Client: The target is small ribosomal subunit protein uS9: MATIQYYGTGRRKEAVARVRLMPGKGNIIINNKSLEEYFPLETLRYTVKQPLILTETIDKFDVYVKVSGGGLSGQAGAIRHGIARALVKADAELRPILKKAGFLTRDPRMKERRKYGLKKARKAPQFSKR

The starting minibinder is: HPKPKEKARIVILISKYSGMWVWAVLFVPEYGMVNNLEAVGRKKTKEDAKRKGEEEGRKVYEKYKDRYDVTIELIDVDQ

Folding the sequences together gives this model.
């Protein structure tokens, strides 16, 4: 099957992930291993799945990843980044929420978006607007 | 002198998608590799999504307030 695929490249530190999304039922294969085999730590598995959970698309795609470089933590971040980019190719309507969640940036610190002064709230439980 | 706590943001996202309103709560520490998706769901109206997102955001605030200097913001993605 080569007609319906969505590609995304993700990066985090020294890690590079090449992600393919295909219509499917939620299989996630990384370097020919299952998600559970590749990432024994649940926190890293969750990191990988977050874009799919956020967009409620986890059951719509099979995900195939080739990842290299860095450590497992960086690789999980790179894969998350690549999945998010591939999701945007599959459905451009997903871009705003994926971007605002910080999943479309390889370095999610303040670089992608200069947070405009935090004069509104410090530690109050209020929910301020931007 | 007591040591300042590390800063972190709680970001509540509200977005319309496929006829529903998505709410999501992320925890974003100043130092660290990844934003963490703490909770997510959908509601039929924007107001219900905001209410639920704020409710879940308060839970995340309580979870982290003793370890971080936490701020909370709500972002209407479709604004």
């Amino acid at each position: 099957m080569a007609t319906i695929q969505y590609y995304g490249t993700g990066r985090r530190k020294e890690a590079v992930a090449r992600v393919r999304l295909m219509p499917g039922k939620g299989n996630i294969i990384i370097n020919n291993k299952s998600l559970e085999e590749y990432f024994p730590l649940e926190t890293l598995r969750y990191t990988v799945k977050q874009p799919l959970i956020l967009t409620e698309t986890i059951d719509k795609f099979d995900v195939y990843v080739k990842v290299s470089g860095g450590g497992l933590s960086g690789q999980a971040g790179a894969i998350r980044h690549g999945i998010a980019r591939a999701l945007v190719k599959a459905d451009a309507e997903l871009r705003p929420i994926l971007k605002k969640a910080g999943f479309l940036t390889r370095d999610p610190r303040m670089k992608e978006r200069r947070k405009y002064g935090l004069k509104k709230a410090r530690k109050a439980p209020q929910f301020s607007k931007r | 002198h007591p040591k300042p706590k590390e800063k972190a943001r709680i970001v509540i996202l509200i977005s319309k998608y496929s006829g529903m309103w998505v709410w999501a709560v992320l925890f974003v520490p100043e130092y660290g590799m990844v934003n963490n998706l703490e909770a997510v769901g959908r509601k039929k109206t924007k107001e219900d999504a905001k209410r639920k997102g704020e409710e879940e955001g308060r839970k995340v605030y309580e979870k982290y307030k003793d370890r971080y200097d936490v701020t909370i913001e709500l972002i209407d993605v479709d604004q």

Consultant: Every structure and binding effect discussed here is computed, not measured.

Client: What does Val28Ile do? The binder's Val28, in strand 2, has no stable contact with uS9.

Consultant: It is predicted to bind far worse. Ile28 makes no contact either, but the binder shifts, and its Asn36 and Leu37 lose hydrogen bonds to the target's Gln50. The extra bulk may disturb the binder's own packing.

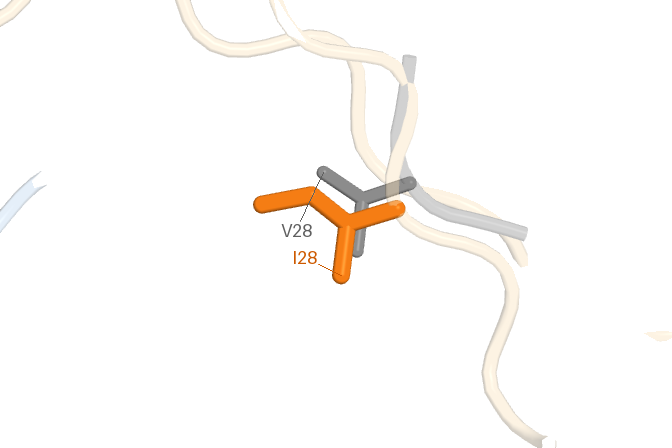
Val28Ile, with the old side chain gray and the new one orange; target residues, blue in other close-ups, are too distant to appear. Dashes in these pictures mark polar contacts in a single prediction; only those that persist from model to model count as bonds in the text.

Client: And Lys50Asp/Glu54Leu? Neither original residue, both in helix 1, engages the target.

Consultant: The prediction hardly changes, so the starting design stays. Asp50 forms a salt bridge with the target's Arg122 and Leu54 meets its Pro125, but binder Ile75 leaves target Lys100, perhaps offsetting those gains.

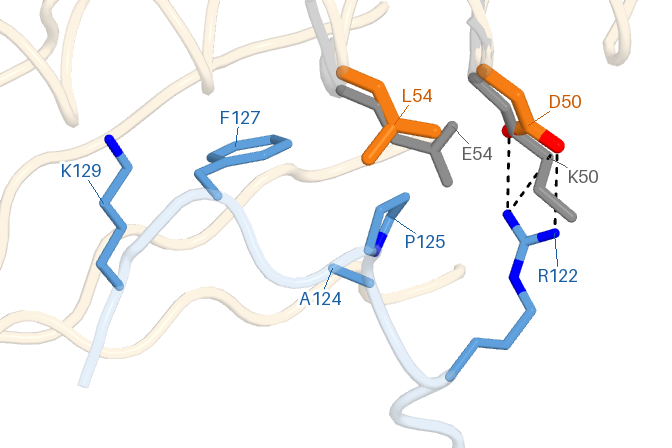
Lys50Asp/Glu54Leu with target Arg122, Pro125 and Phe127.

Client: What about Ala8Val, in strand 1, where alanine has no lasting target partner?

Consultant: This mutant comes out ahead in the prediction and becomes the running best. The binder shifts, but Val8 has no partner either, so contacts don't explain the gain.

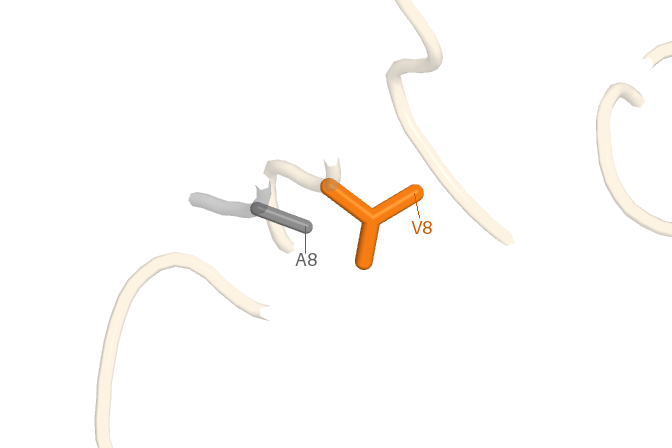
Ala8Val, with no target residue near enough to show.

Client: And Leu13Tyr? That strand 1 leucine rests against the target's Lys100 and Ala101.

Consultant: The swap is predicted to be severely damaging. The binder can't be placed reliably, so the tyrosine's contacts are unknown.

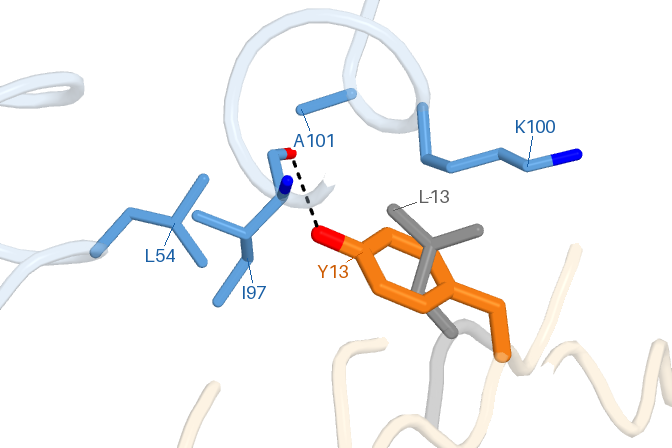
Leu13Tyr with target Leu54, Ile97, Lys100 and Ala101.

Client: How about Leu13Tyr/Gln79Glu, which also changes the binder's terminal glutamine, a residue without a regular contact?

Consultant: It falls far behind the running best in the prediction. Again no trustworthy arrangement emerges; the added negative charge doesn't rescue Tyr13.

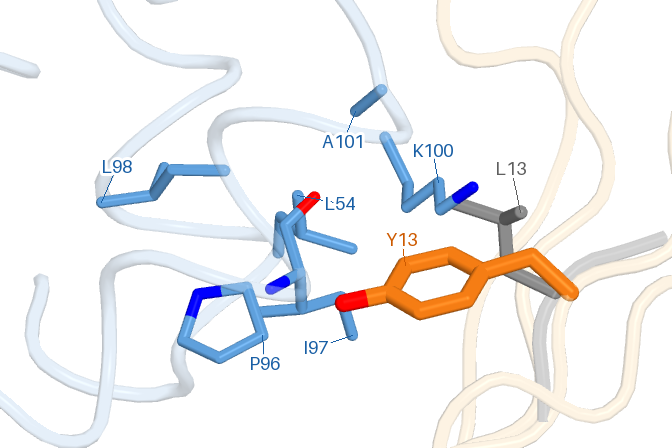
Leu13Tyr from this mutant, laid onto the earlier pose, with target Ile97, Lys100 and Ala101.

Client: And Leu13Tyr/Ile14Phe? Ile14, next along strand 1, doesn't engage the target.

Consultant: The modelled interaction gets stronger, and both swaps join the running best. Tyr13 hydrogen-bonds to the target's Leu54 backbone and lies against its Ile97. The shifted binder gains hydrogen bonds from Arg9 to the target's Lys100 backbone and from Ser15 to target Glu56, plus a salt bridge from Lys16 to target Asp91. Phe14 makes no stable contact, yet Leu13Tyr fares badly without it, so it may help position the strand for tyrosine.

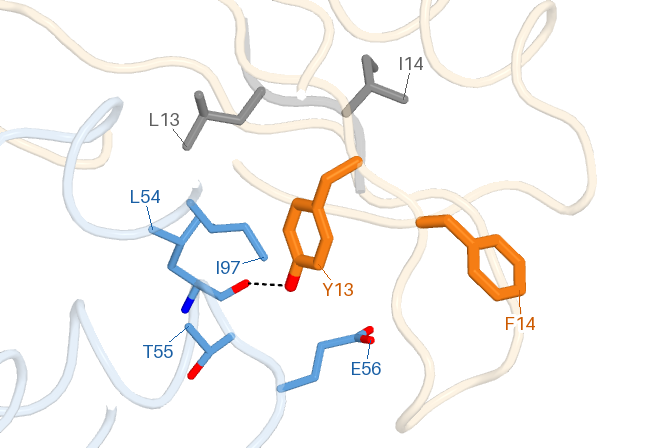
Leu13Tyr/Ile14Phe, the old binder laid onto the new pose, with target Leu54, Glu56 and Ile97.

Client: What of Asn35Val/Gln79Glu? Asn35, in strand 3, hydrogen-bonds to the target's Arg80 and Ala101 backbone; Gln79 has no partner.

Consultant: The pair is predicted to be tolerated, without gain, and isn't kept. Val35 retains the Arg80 bond, which uses the binder's backbone. Nonpolar contact with target Phe103 may compensate for the lost Ala101 bond. Glu79 stays unengaged.

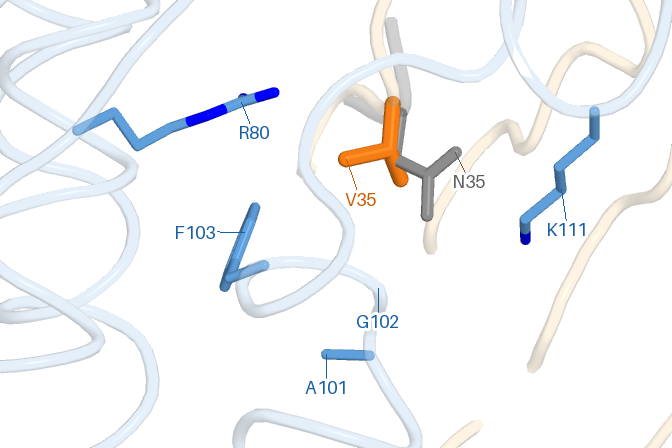
Asn35Val with target Arg80, Ala101 and Phe103.

Client: And Ser18Asn/Val77Asn, both in loops? Ser18 hydrogen-bonds to target Glu56, and Val77 leans on target Pro96.

Consultant: This is expected to reduce affinity sharply. The binder docks differently, Asn18 loses its partner, and Asn77 only grazes target Lys100. Lengthening the serine or making the valine polar could each be responsible.

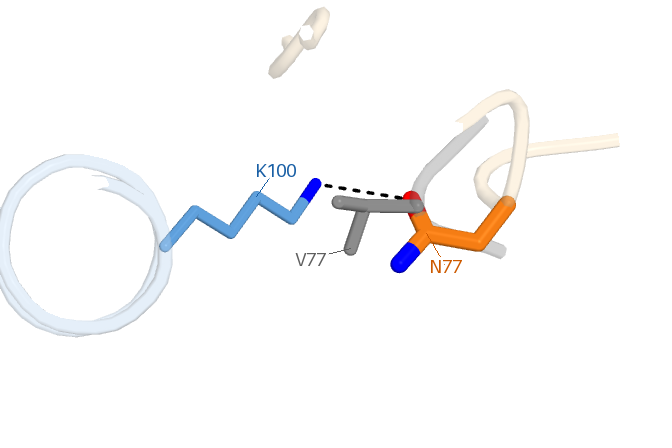
Val77Asn, the old binder laid onto the new pose, with target Lys100.

Client: What does Ser15His do? That strand 1 serine also hydrogen-bonds to target Glu56.

Consultant: The modelled interaction gets much weaker. His15 touches Glu56 without the hydrogen bond, and binder Ser18 loses its bond there too. The ring is probably too large for an arrangement that suits small hydroxyl groups.

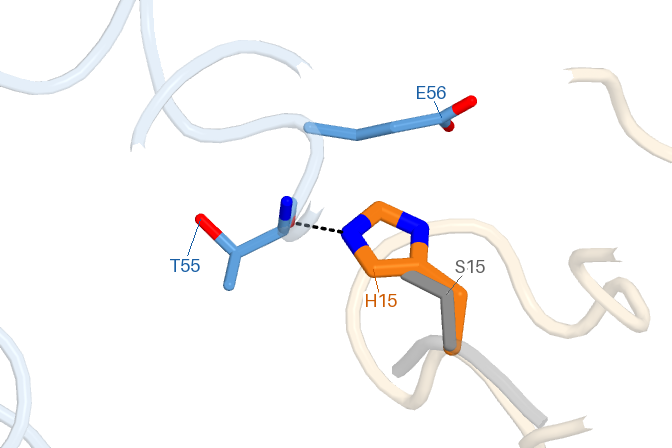
Ser15His with target Thr55 and Glu56.

Client: And Pro29Asp? This loop proline just brushes the target's Lys111.

Consultant: It is predicted to bind better and is carried forward. Asp29 has no stable partner, but the binder shifts: Arg9 and Val11 gain contacts with target Ala101, while Asn35 loses its hydrogen bonds to the target. The benefit seems indirect, perhaps through a changed loop shape.

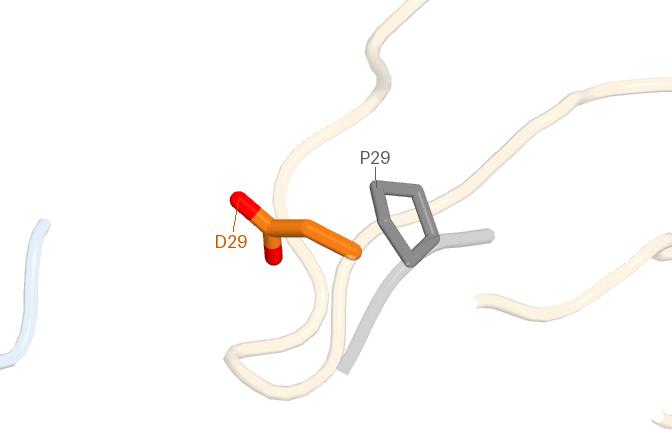
Pro29Asp, with no target residue close enough to draw.

Client: How does Tyr31Asp/Glu54Arg fare? Loop residue Tyr31 lies against target Pro108 and Arg109; Glu54, in the helix, is unengaged.

Consultant: It comes out about level in the prediction and isn't kept. Asp31 retains only the Pro108 contact, and Arg54 finds no partner.

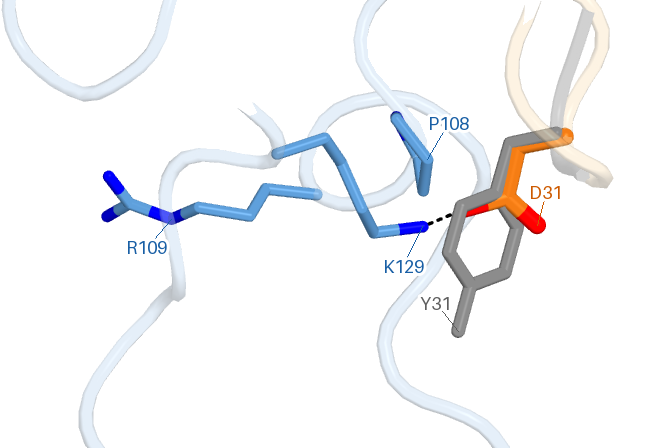
Tyr31Asp from the double mutant, with target Pro108, Arg109 and Lys129.

Client: And Tyr31Asp alone?

Consultant: Predicted binding is again essentially unchanged, so Tyr31 stays. Asp31 touches target Pro108, as does binder Met33 now. The aromatic ring appears dispensable.

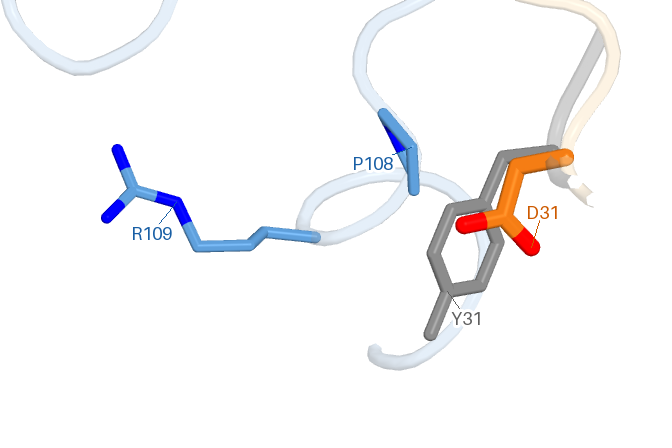
Tyr31Asp with target Pro108 and Arg109.

Client: What about Ser15Tyr/Lys16Asn? Ser15 bonds to target Glu56, and Lys16, in the adjoining loop, forms salt bridges with target Asp91 and Glu93.

Consultant: It is predicted to bind far worse, and no dependable placement emerges. Crowding at position 15 and losing the positive charge are both plausible causes, which this mutant can't separate.

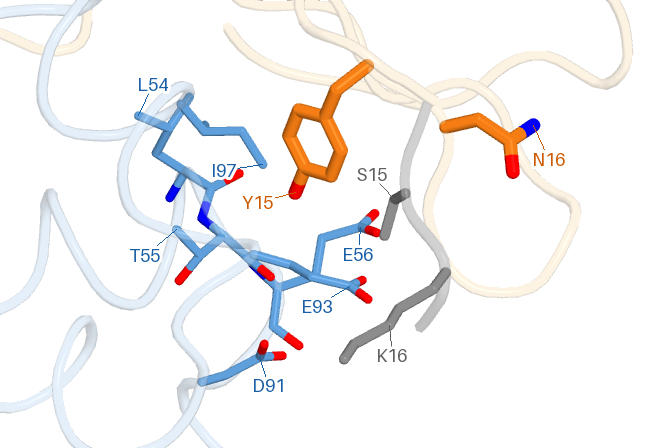
Ser15Tyr/Lys16Asn, laid onto the earlier pose, with target Glu56, Asp91 and Glu93.

Client: And Tyr13Leu/Trp21Tyr? Tyr13 meets the target's Leu54 backbone and Ile97; Trp21, in strand 2, has no consistent contact.

Consultant: This mutant comes out far behind in the prediction. Leu13 touches target Ile97, Lys100 and Ala101 but can't supply tyrosine's hydrogen bond, and binder Arg9 and Val11 lose Ala101. That may explain the drop, though Tyr21, also unengaged, could contribute.

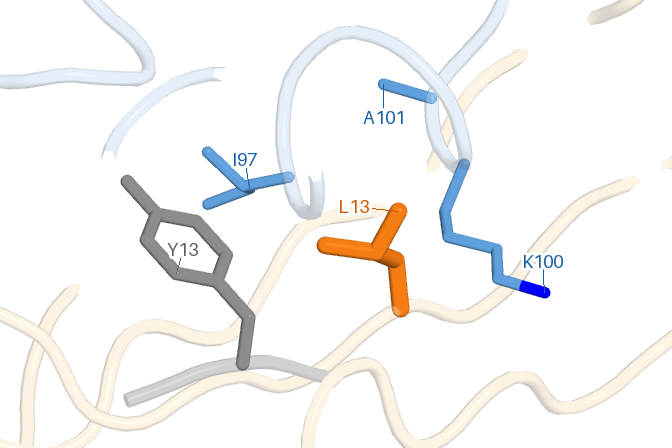
Tyr13Leu, the old binder laid onto the new pose, with target Ile97, Lys100 and Ala101.

Client: What does Met33Asp do? That loop methionine sits against target Arg12, Thr105 and Asp107.

Consultant: It is expected to leave affinity much the same and isn't adopted. Asp33 forms salt bridges with target Arg12 and Arg80, which may merely repay the lost packing and the cost of stripping water from the charges.

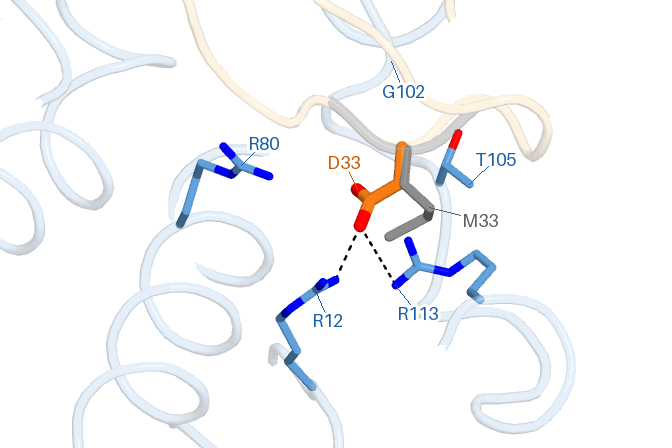
Met33Asp, the old binder laid onto the new pose, with target Arg12, Arg80 and Thr105.

Client: And Met33Glu, replacing the same methionine with a longer acid?

Consultant: The swap is predicted to be tolerated but no better, so Met33 remains. Glu33 lies along target Arg12 and forms a salt bridge with it, apparently another even trade.

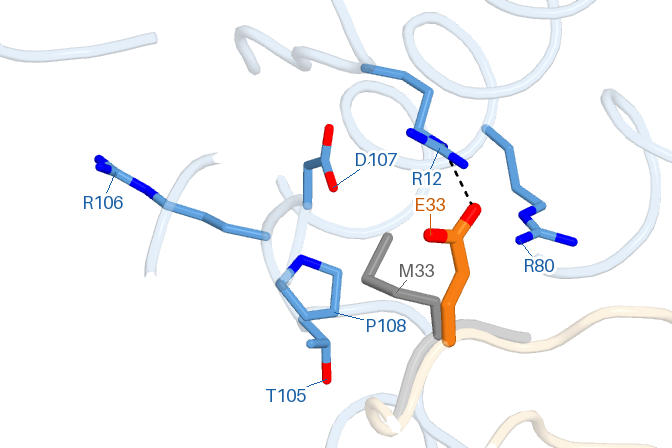
Met33Glu with target Arg12, Arg80, Thr105 and Asp107.

Client: Which design is best overall?

Consultant: Ala8Val/Leu13Tyr/Ile14Phe/Pro29Asp, which is predicted to bind far better than the start, with a confidently modelled interface: HPKPKEKVRIVIYFSKYSGMWVWAVLFVDEYGMVNNLEAVGRKKTKEDAKRKGEEEGRKVYEKYKDRYDVTIELIDVDQ

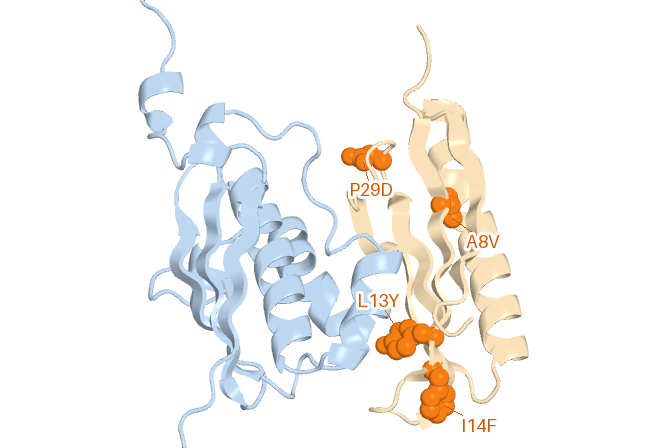
The final complex, with the target pale blue, the binder pale orange and the changed side chains as orange spheres.

Client: So what does this target want from a binder?

Consultant: The predictions favor nonpolar contact supported by well-placed polar groups. Binder Val11, Leu26, Ile75 and Val77 cover the target's stretch from Pro96 to Phe103, where binder Arg9 bonds to the backbone. Binder Val34 holds target Arg80, while binder Asn36 and Leu37 engage the target helix around Gln50.

They favor tyrosine at binder position 13, reaching the target's Leu54 backbone, but only alongside Phe14. The target's acidic residues appear to suit small hydrogen-bond donors at binder positions 15 and 18, facing Glu56, and a positive charge at 16, facing Asp91 and Glu93. Binder Val8 and Asp29 are favored without direct contact, whereas positions 31, 33 and 35 accept the swaps tried, and extra salt bridges alone promise no gain.

The predictions argue against a bulky ring at 15, isoleucine at 28 and, less certainly because it comes paired with another swap, a polar residue at 77.